A tyrosine on a helix of the target, a DsrE/DsrF-like family protein from Methylacidimicrobium, stands between a pair of arginines and a broad hydrophobic patch. Together they form the site addressed by an 89-residue minibinder.

Target sequence: MPGPPSPKQICLLLTVDRRSERFASFLQALEERRKQGDLVYLYCLDEGIREIDSFIPQAGPQLRLFGCAYAAMRRSLPRNPEVLYGGLGLLADLISGTDELLAF

Starting binder sequence: MKRFDVDVSDFEENFGSVDELYEEIPKLAKEGKIEEALKLLSLLIALAEEKISEELKKMVDKVYDLFEKKGLEIFAFGFLADFVGGVLN

Co-folded model of the target and the binder:
Amino acid sequence: MPGPPSPKQICLLLTVDRRSERFASFLQALEERRKQGDLVYLYCLDEGIREIDSFIPQAGPQLRLFGCAYAAMRRSLPRNPEVLYGGLGLLADLISGTDELLAF
Amino acid sequence: MKRFDVDVSDFEENFGSVDELYEEIPKLAKEGKIEEALKLLSLLIALAEEKISEELKKMVDKVYDLFEKKGLEIFAFGFLADFVGGVLN
């Protein structure tokens, strides 16, 4: 028999803001994975970068926040110290280093 | 990432600005027109040729391939176009 499952490491990509119908699907997936005890790495890019600050109160060992530095710069958004900003290299590392990738 | 040979004169004939080009790329991808989106992304990279490092070009390819491997390439086009287009500004 397999042993007890380790928590999964899940990369969630958020590309839309709360006006999109896909944002509700994102919130549902985030809640489900947190209830399962998974480690969530949330990377916000494109229009999703507008939403990253709203997740700071939830940040911690099971929810780590990452943002596309370029997306923030283009939208004149301030950087927040609770968020790790990076570019394509950071994104590639997150995709390669996690067990699952979900995109919204 | 499959790249296409492109003529930068196609940019001048079809787009009034780099912003128009890189905004069209994710629009085509969302319509399922992946090959057309790749052709326009190739055009954008060609326009950035003098400013974009080989290291960055390789990272664009790597990120695209990681998304494609998971069947999620549609989501890659917007931010790759945005990132490449930003080099031109």

All structures and binding outcomes here are computed predictions, not measurements. Each mutant is compared with its parent, the best design so far. Mutations are always in the binder, and target residues are labelled as such.

## Mutant 1

Problem: What does F79M, which trades a ring in helix 5 for a flexible chain, do?

Solution: Predicted affinity is about unchanged, and the parent stays. Methionine touches target L45, L88 and L91 as phenylalanine does, so these contacts seem not to require a ring.

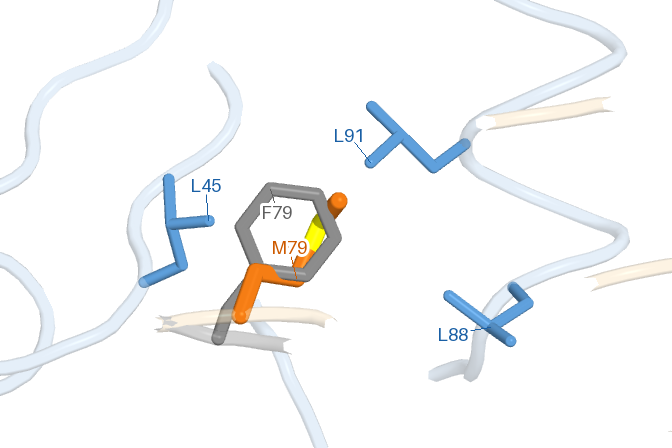
F79M beside target L45, L88 and L91, with the old side chain gray, the new one orange and target residues blue. Throughout, dashed lines are the polar contacts of just the one model drawn; the text follows the consensus of the predictions, so the two can differ.

## Mutant 2

Problem: M59E/D82L adds an acid to helix 4 and removes one from helix 5. How does it rank?

Solution: It ranks worse and has no reliable modelled position. In the parent, M59 rests on target L88 and G89, while D82 forms salt bridges with target R74 and R75. Either a charge against nonpolar surface or the loss of those bridges could be responsible.

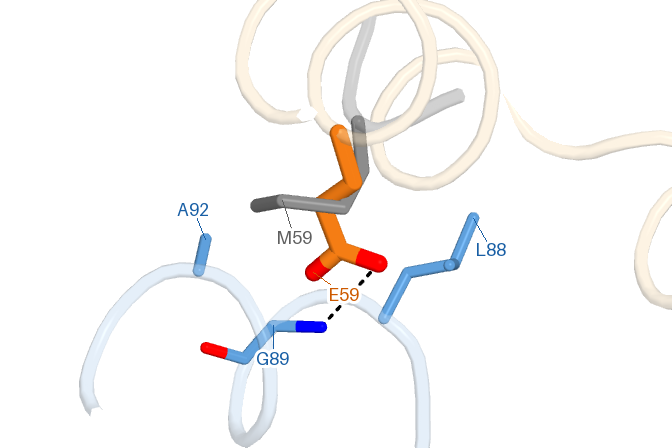
M59E with target L88, G89 and A92.

## Mutant 3

Problem: What happens when G85W places the largest side chain in helix 5?

Solution: Predicted affinity rises, and G85W is carried forward. Glycine only grazes target Y70, whereas tryptophan lies against target M73 and R74. Its broad ring probably helps by covering the methionine and the arginine's hydrocarbon stem.

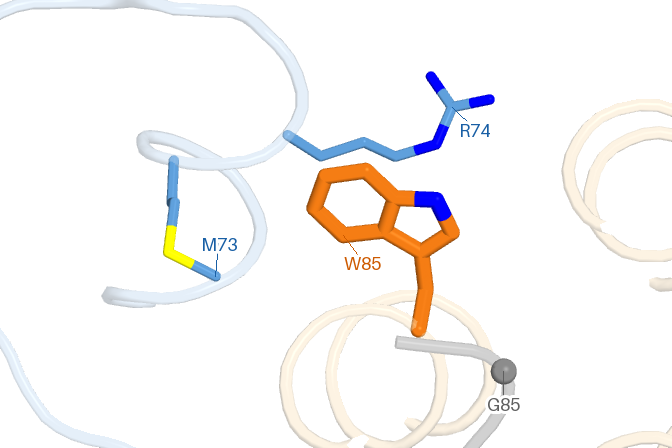
G85W with target M73 and R74.

## Mutant 4

Problem: How does L72R/F83W, adding charge and bulk to helix 5, compare?

Solution: It ranks about level and is not kept. R72 gives up leucine's contact with target A103 but hydrogen-bonds to the backbone of target L101. W83 retains target Y70 and L88 and adds target G87. The mutations may each be neutral or may offset one another.

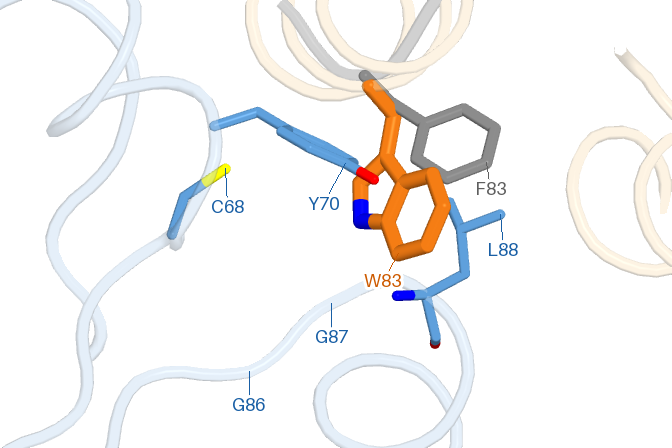
F83W with target Y70, G87 and L88.

## Mutant 5

Problem: F67N/L72V shrinks side chains in helices 4 and 5. What follows?

Solution: Predicted affinity falls sharply, and the binder cannot be placed with confidence. The parent's F67 sits against target L13, L91 and I95, and its L72 against target L101 and A103. A polar asparagine and a shorter valine probably cover this oily surface poorly, though their effects cannot be separated.

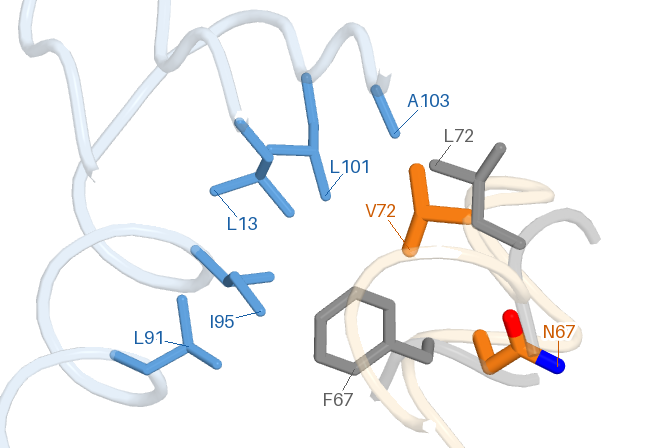
F67N/L72V with target L13, L91, I95, L101 and A103.

## Mutant 6

Problem: In helix 5, F75M/F79Y removes one ring and adds a hydroxyl to another. What is the effect?

Solution: The mutant is predicted to bind more weakly. M75 keeps target A103 and F104 but loses target T15. Y79 retains most of the old ring's contacts and hydrogen-bonds to the backbone of target G87 and L88. Those bonds may not repay reduced packing or the cost of burying a hydroxyl.

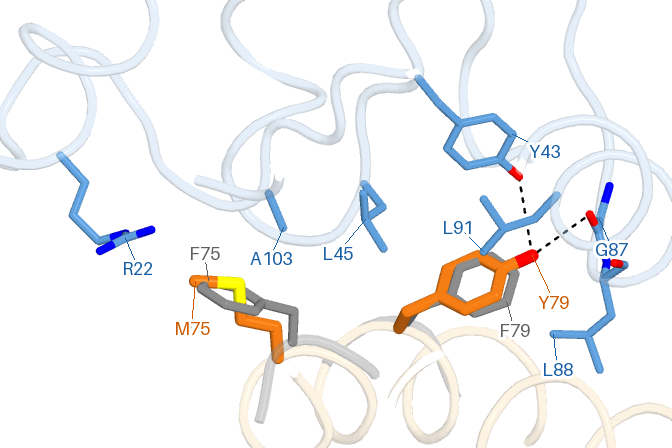
F75M/F79Y with target R22, Y43, L45, G87, L88, L91 and A103.

## Mutant 7

Problem: What comes of L66V, which shortens a helix 4 side chain by one carbon?

Solution: The design ranks worse. Leucine spans target A92 and I95, while valine reaches only the latter. Shorter reach is a likely cause, and valine also suits helices less well.

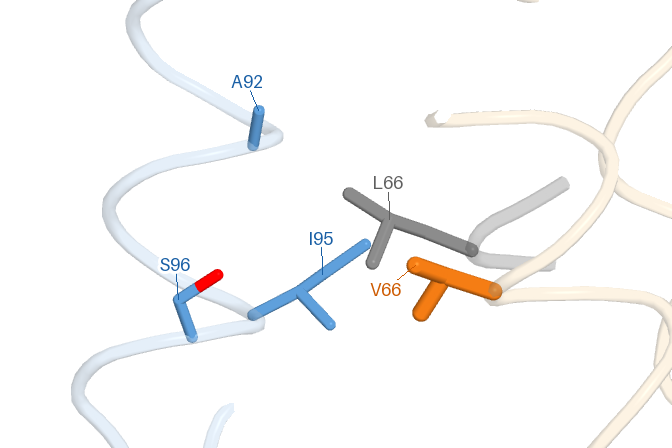
L66V with target A92, I95 and S96.

## Mutant 8

Problem: D82M replaces a helix 5 acid with an unbranched nonpolar chain. How does predicted affinity respond?

Solution: It falls. Aspartate touches target Y70 and A71 and pairs with target R75, whereas methionine keeps only the tyrosine contact. Binder E23 also loses its salt bridge to target R74. These losses apparently outweigh any relief from removing a negative charge near target D46.

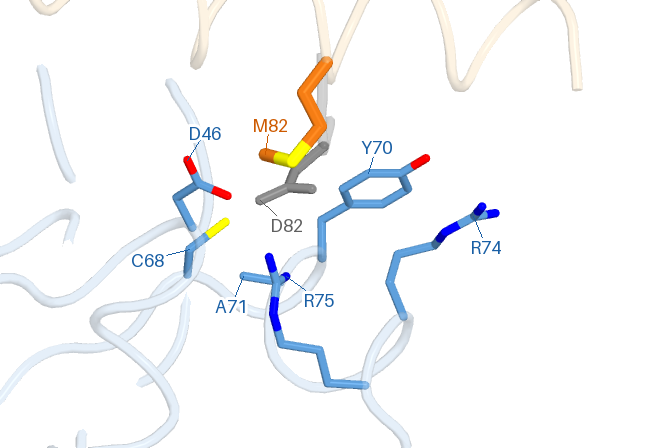
D82M with target D46, Y70, A71, R74 and R75.

## Mutant 9

Problem: Where does F83Y, with an added hydroxyl in helix 5, rank?

Solution: It ranks alongside the parent, which stays. Both rings lie against target Y70 and L88, and the hydroxyl finds no new partner on the target.

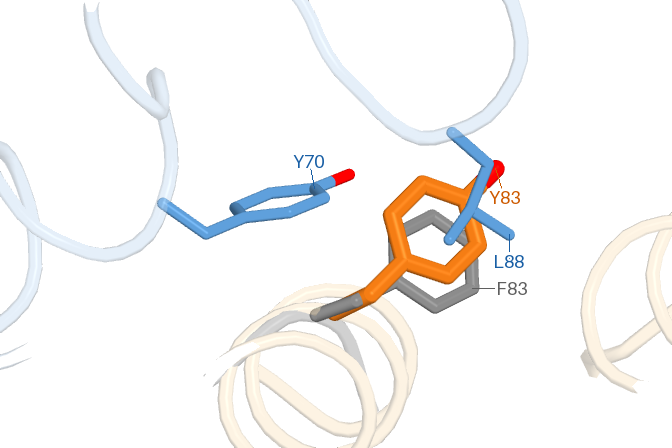
F83Y with target Y70 and L88.

## Mutant 10

Problem: Where does F67Y, the same substitution in helix 4, rank?

Solution: It ranks worse. The ring still meets target L13, L91 and I95, so its contacts alone do not explain the drop. One plausible reason is that these nonpolar side chains offer the hydroxyl no hydrogen bond.

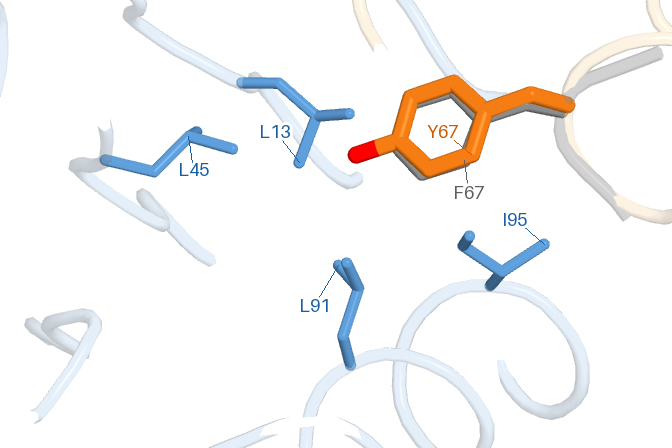
F67Y with target L13, L45, L91 and I95.

## Mutant 11

Problem: What does D82L in helix 5 do on its own?

Solution: This mutant is predicted to bind far more weakly, and no dependable complex emerges. Leucine cannot reproduce aspartate's salt bridge to target R75, and its branched chain may fit this polar spot less easily than flexible methionine.

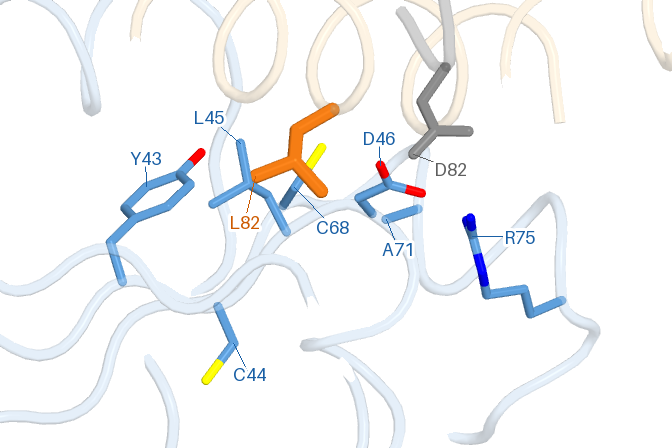
D82L laid onto the parent's pose, with target D46, C68, A71 and R75.

## Mutant 12

Problem: V60S/D82P puts serine in helix 4 and proline in helix 5. How does it fare?

Solution: It ranks far worse, with its placement uncertain. The parent's V60 only brushes target L88, while D82 pairs with target R75. Proline removes that charge and may distort the helix, although a cost from serine cannot be excluded.

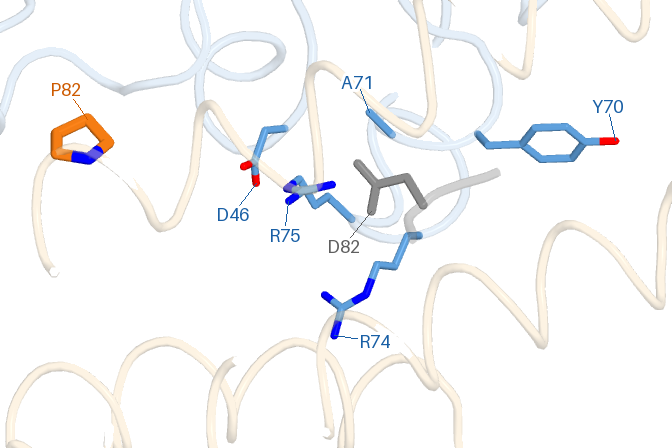
D82P overlaid on the parent's pose, with target D46, Y70, A71, R74 and R75.

## Mutant 13

Problem: What if D82G removes this helix 5 side chain altogether?

Solution: Predicted affinity falls. Glycine loses target A71 and R75 and scarcely reaches target Y70. Since glycine cannot crowd its neighbors, the result suggests that aspartate contributes something itself, though a more flexible helix may also matter.

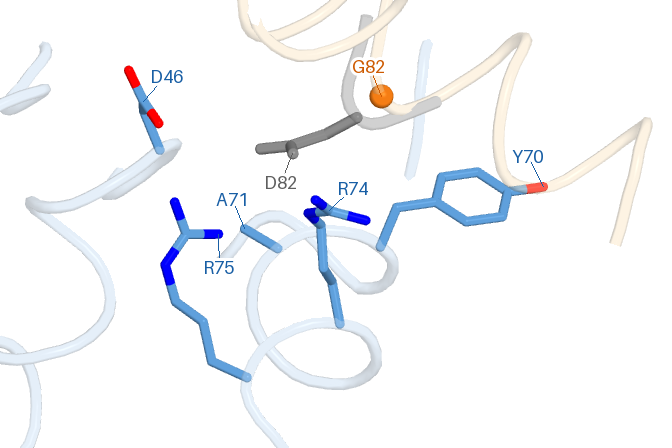
D82G with target D46, Y70, A71, R74 and R75.

## Mutant 14

Problem: F79R exchanges a helix 5 ring for a positive charge. What is the result?

Solution: The mutant is predicted to bind more tightly and becomes the parent. Like phenylalanine, arginine contacts target Y43, L45, C68, L88 and L91, and it adds hydrogen bonds to target Y43 and the backbone of target G86. Its stem seems to substitute for the ring while its tip finds polar partners. The gain comes even though binder D82 loses its salt bridge.

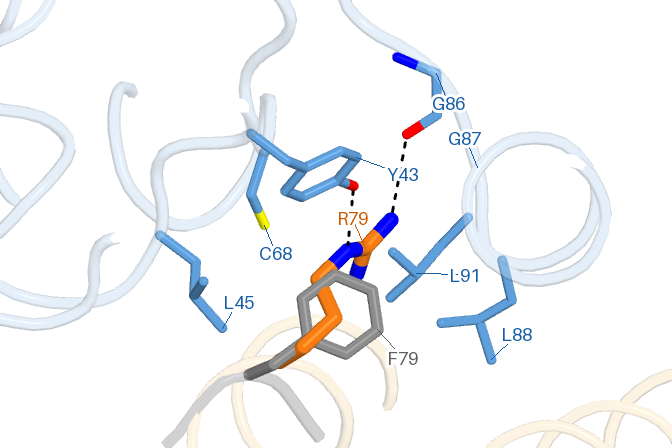
F79R with target Y43, L45, C68, G86, L88 and L91.

## Mutant 15

Problem: R79F/G86F restores one phenylalanine in helix 5 and introduces another. How does it compare?

Solution: Predicted affinity rises greatly, and both mutations are kept. F79 gives up arginine's hydrogen bonds but touches target Y70 and G87. F86 covers target Y70 and M73, where glycine hardly made contact. This design differs from the lower-ranked mutant 3 only by G86F, which points to the new ring's packing as the source of the gain.

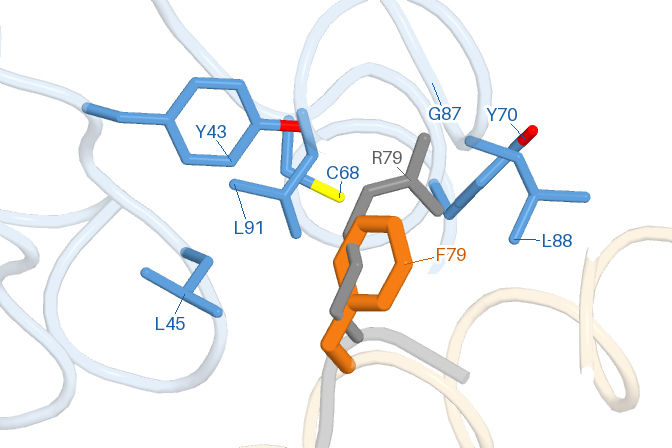
R79F with target Y43, L45, C68, Y70, L88 and L91.

## Mutant 16

Problem: Y22I/F79V replaces rings in helices 2 and 5 with branched chains. What happens?

Solution: Predicted affinity holds about steady, and the parent stays. I22 still leans on target R74 but lacks tyrosine's hydrogen bond to target R75, and V79 keeps only target L45 and L91. New contacts elsewhere, including a salt bridge from binder D82 to target R74, may compensate.

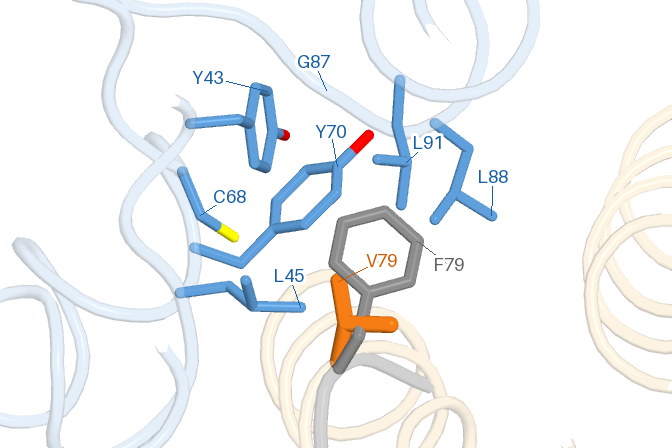
F79V with target Y43, L45, C68, Y70, L88 and L91.

## Mutant 17

Problem: How does F86Y, near the end of helix 5, affect the ranking?

Solution: The rank is much the same, so F86 remains. Either ring rests on target Y70 and M73, suggesting that the ring matters here and the hydroxyl adds little.

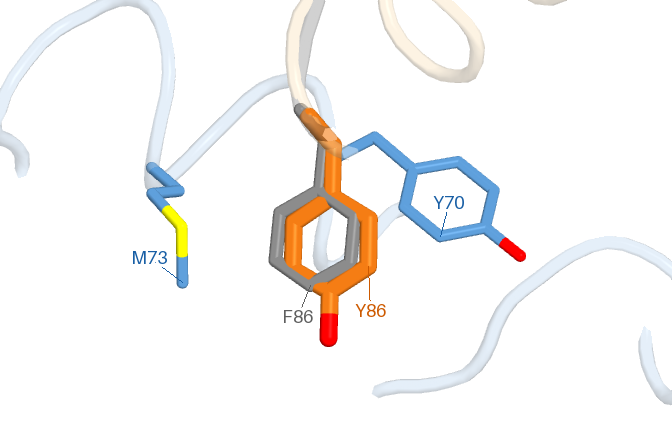
F86Y with target Y70 and M73.

## Mutant 18

Problem: P26K/L56D adds a base to helix 2 and an acid to helix 4. How does it fare?

Solution: It ranks better, and both mutations are kept. Proline has no consistent target contact, whereas K26 forms salt bridges with target D46 and E47, despite lying near target R75. D56 rests against target L88, which leucine only skims. The charge pairs and removal of a helical proline are plausible causes, but neither mutation is tested alone.

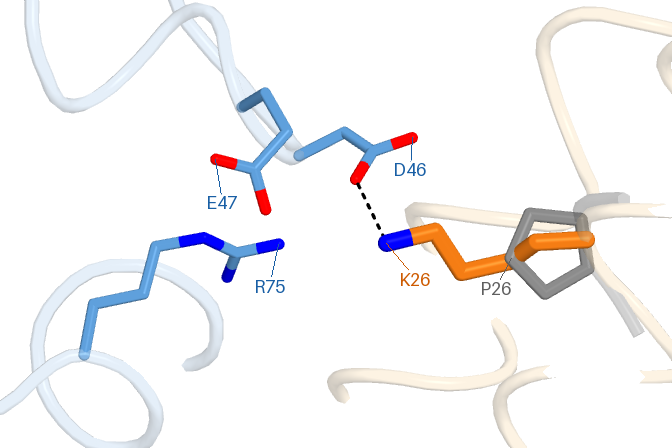
P26K with target D46, E47 and R75.

## Mutant 19

Problem: F67Y/F83V alters phenylalanines in helices 4 and 5. What is the effect?

Solution: The mutant is predicted to bind much more weakly and settles into no trustworthy pose. The parent's F67 meets target L13, L91 and I95, and its F83 meets target Y70 and L88. F67Y is unfavorable alone, and losing the ring at 83 may compound the cost.

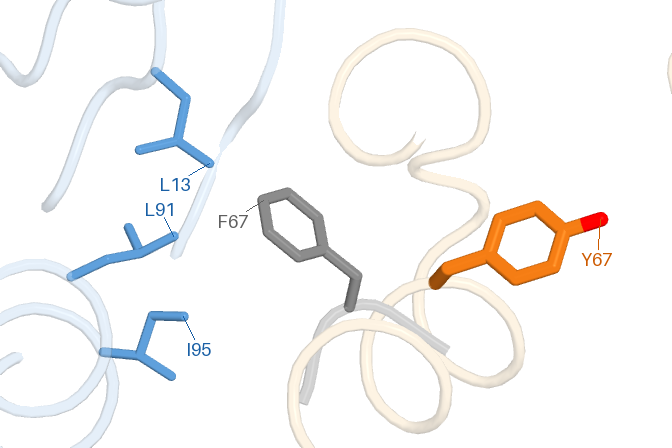
F67Y with target L13, L91 and I95.

## The final design

The best design is mutant 18, which carries P26K/L56D/G85W/G86F relative to the start. It ranks far better than the starting binder, and its interface is predicted with confidence.

Final binder sequence: MKRFDVDVSDFEENFGSVDELYEEIKKLAKEGKIEEALKLLSLLIALAEEKISEEDKKMVDKVYDLFEKKGLEIFAFGFLADFVWFVLN

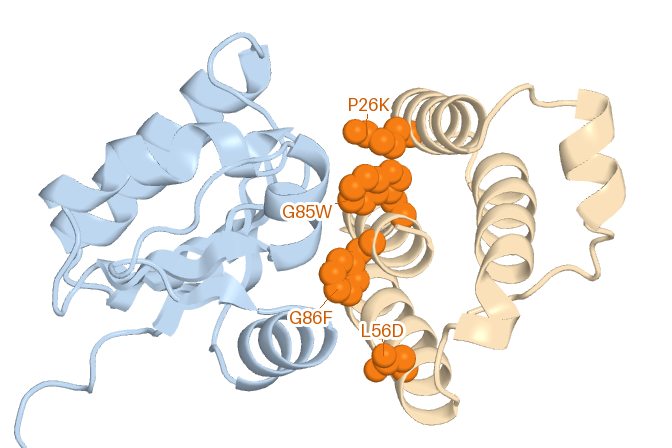
The final complex, with the target pale blue, the binder pale orange and side chains that differ from the start as orange spheres.

## What this target wants

The predictions favor generous nonpolar side chains over the hydrophobic patch: binder L66 and F67 around target I95, with L72 and F75 along the strand bearing target A103. Valine at 66 and tyrosine at 67 each rank worse, while the evidence at 72 and 75 comes only from paired mutations.

Around target Y70 and M73, they favor aromatic rings over glycine at binder positions 85 and 86, and tyrosine serves about as well as phenylalanine at 83 and 86. Position 79 is permissive despite its many contacts, accepting methionine and, in the one setting tried, preferring arginine.

At the charged edge, they favor binder D82 near target R75 and, in combination with D56, a lysine at 26 facing target D46 and E47. The main changes to avoid are adding polarity at 67, shortening 66, and replacing D82 with a nonpolar residue or glycine.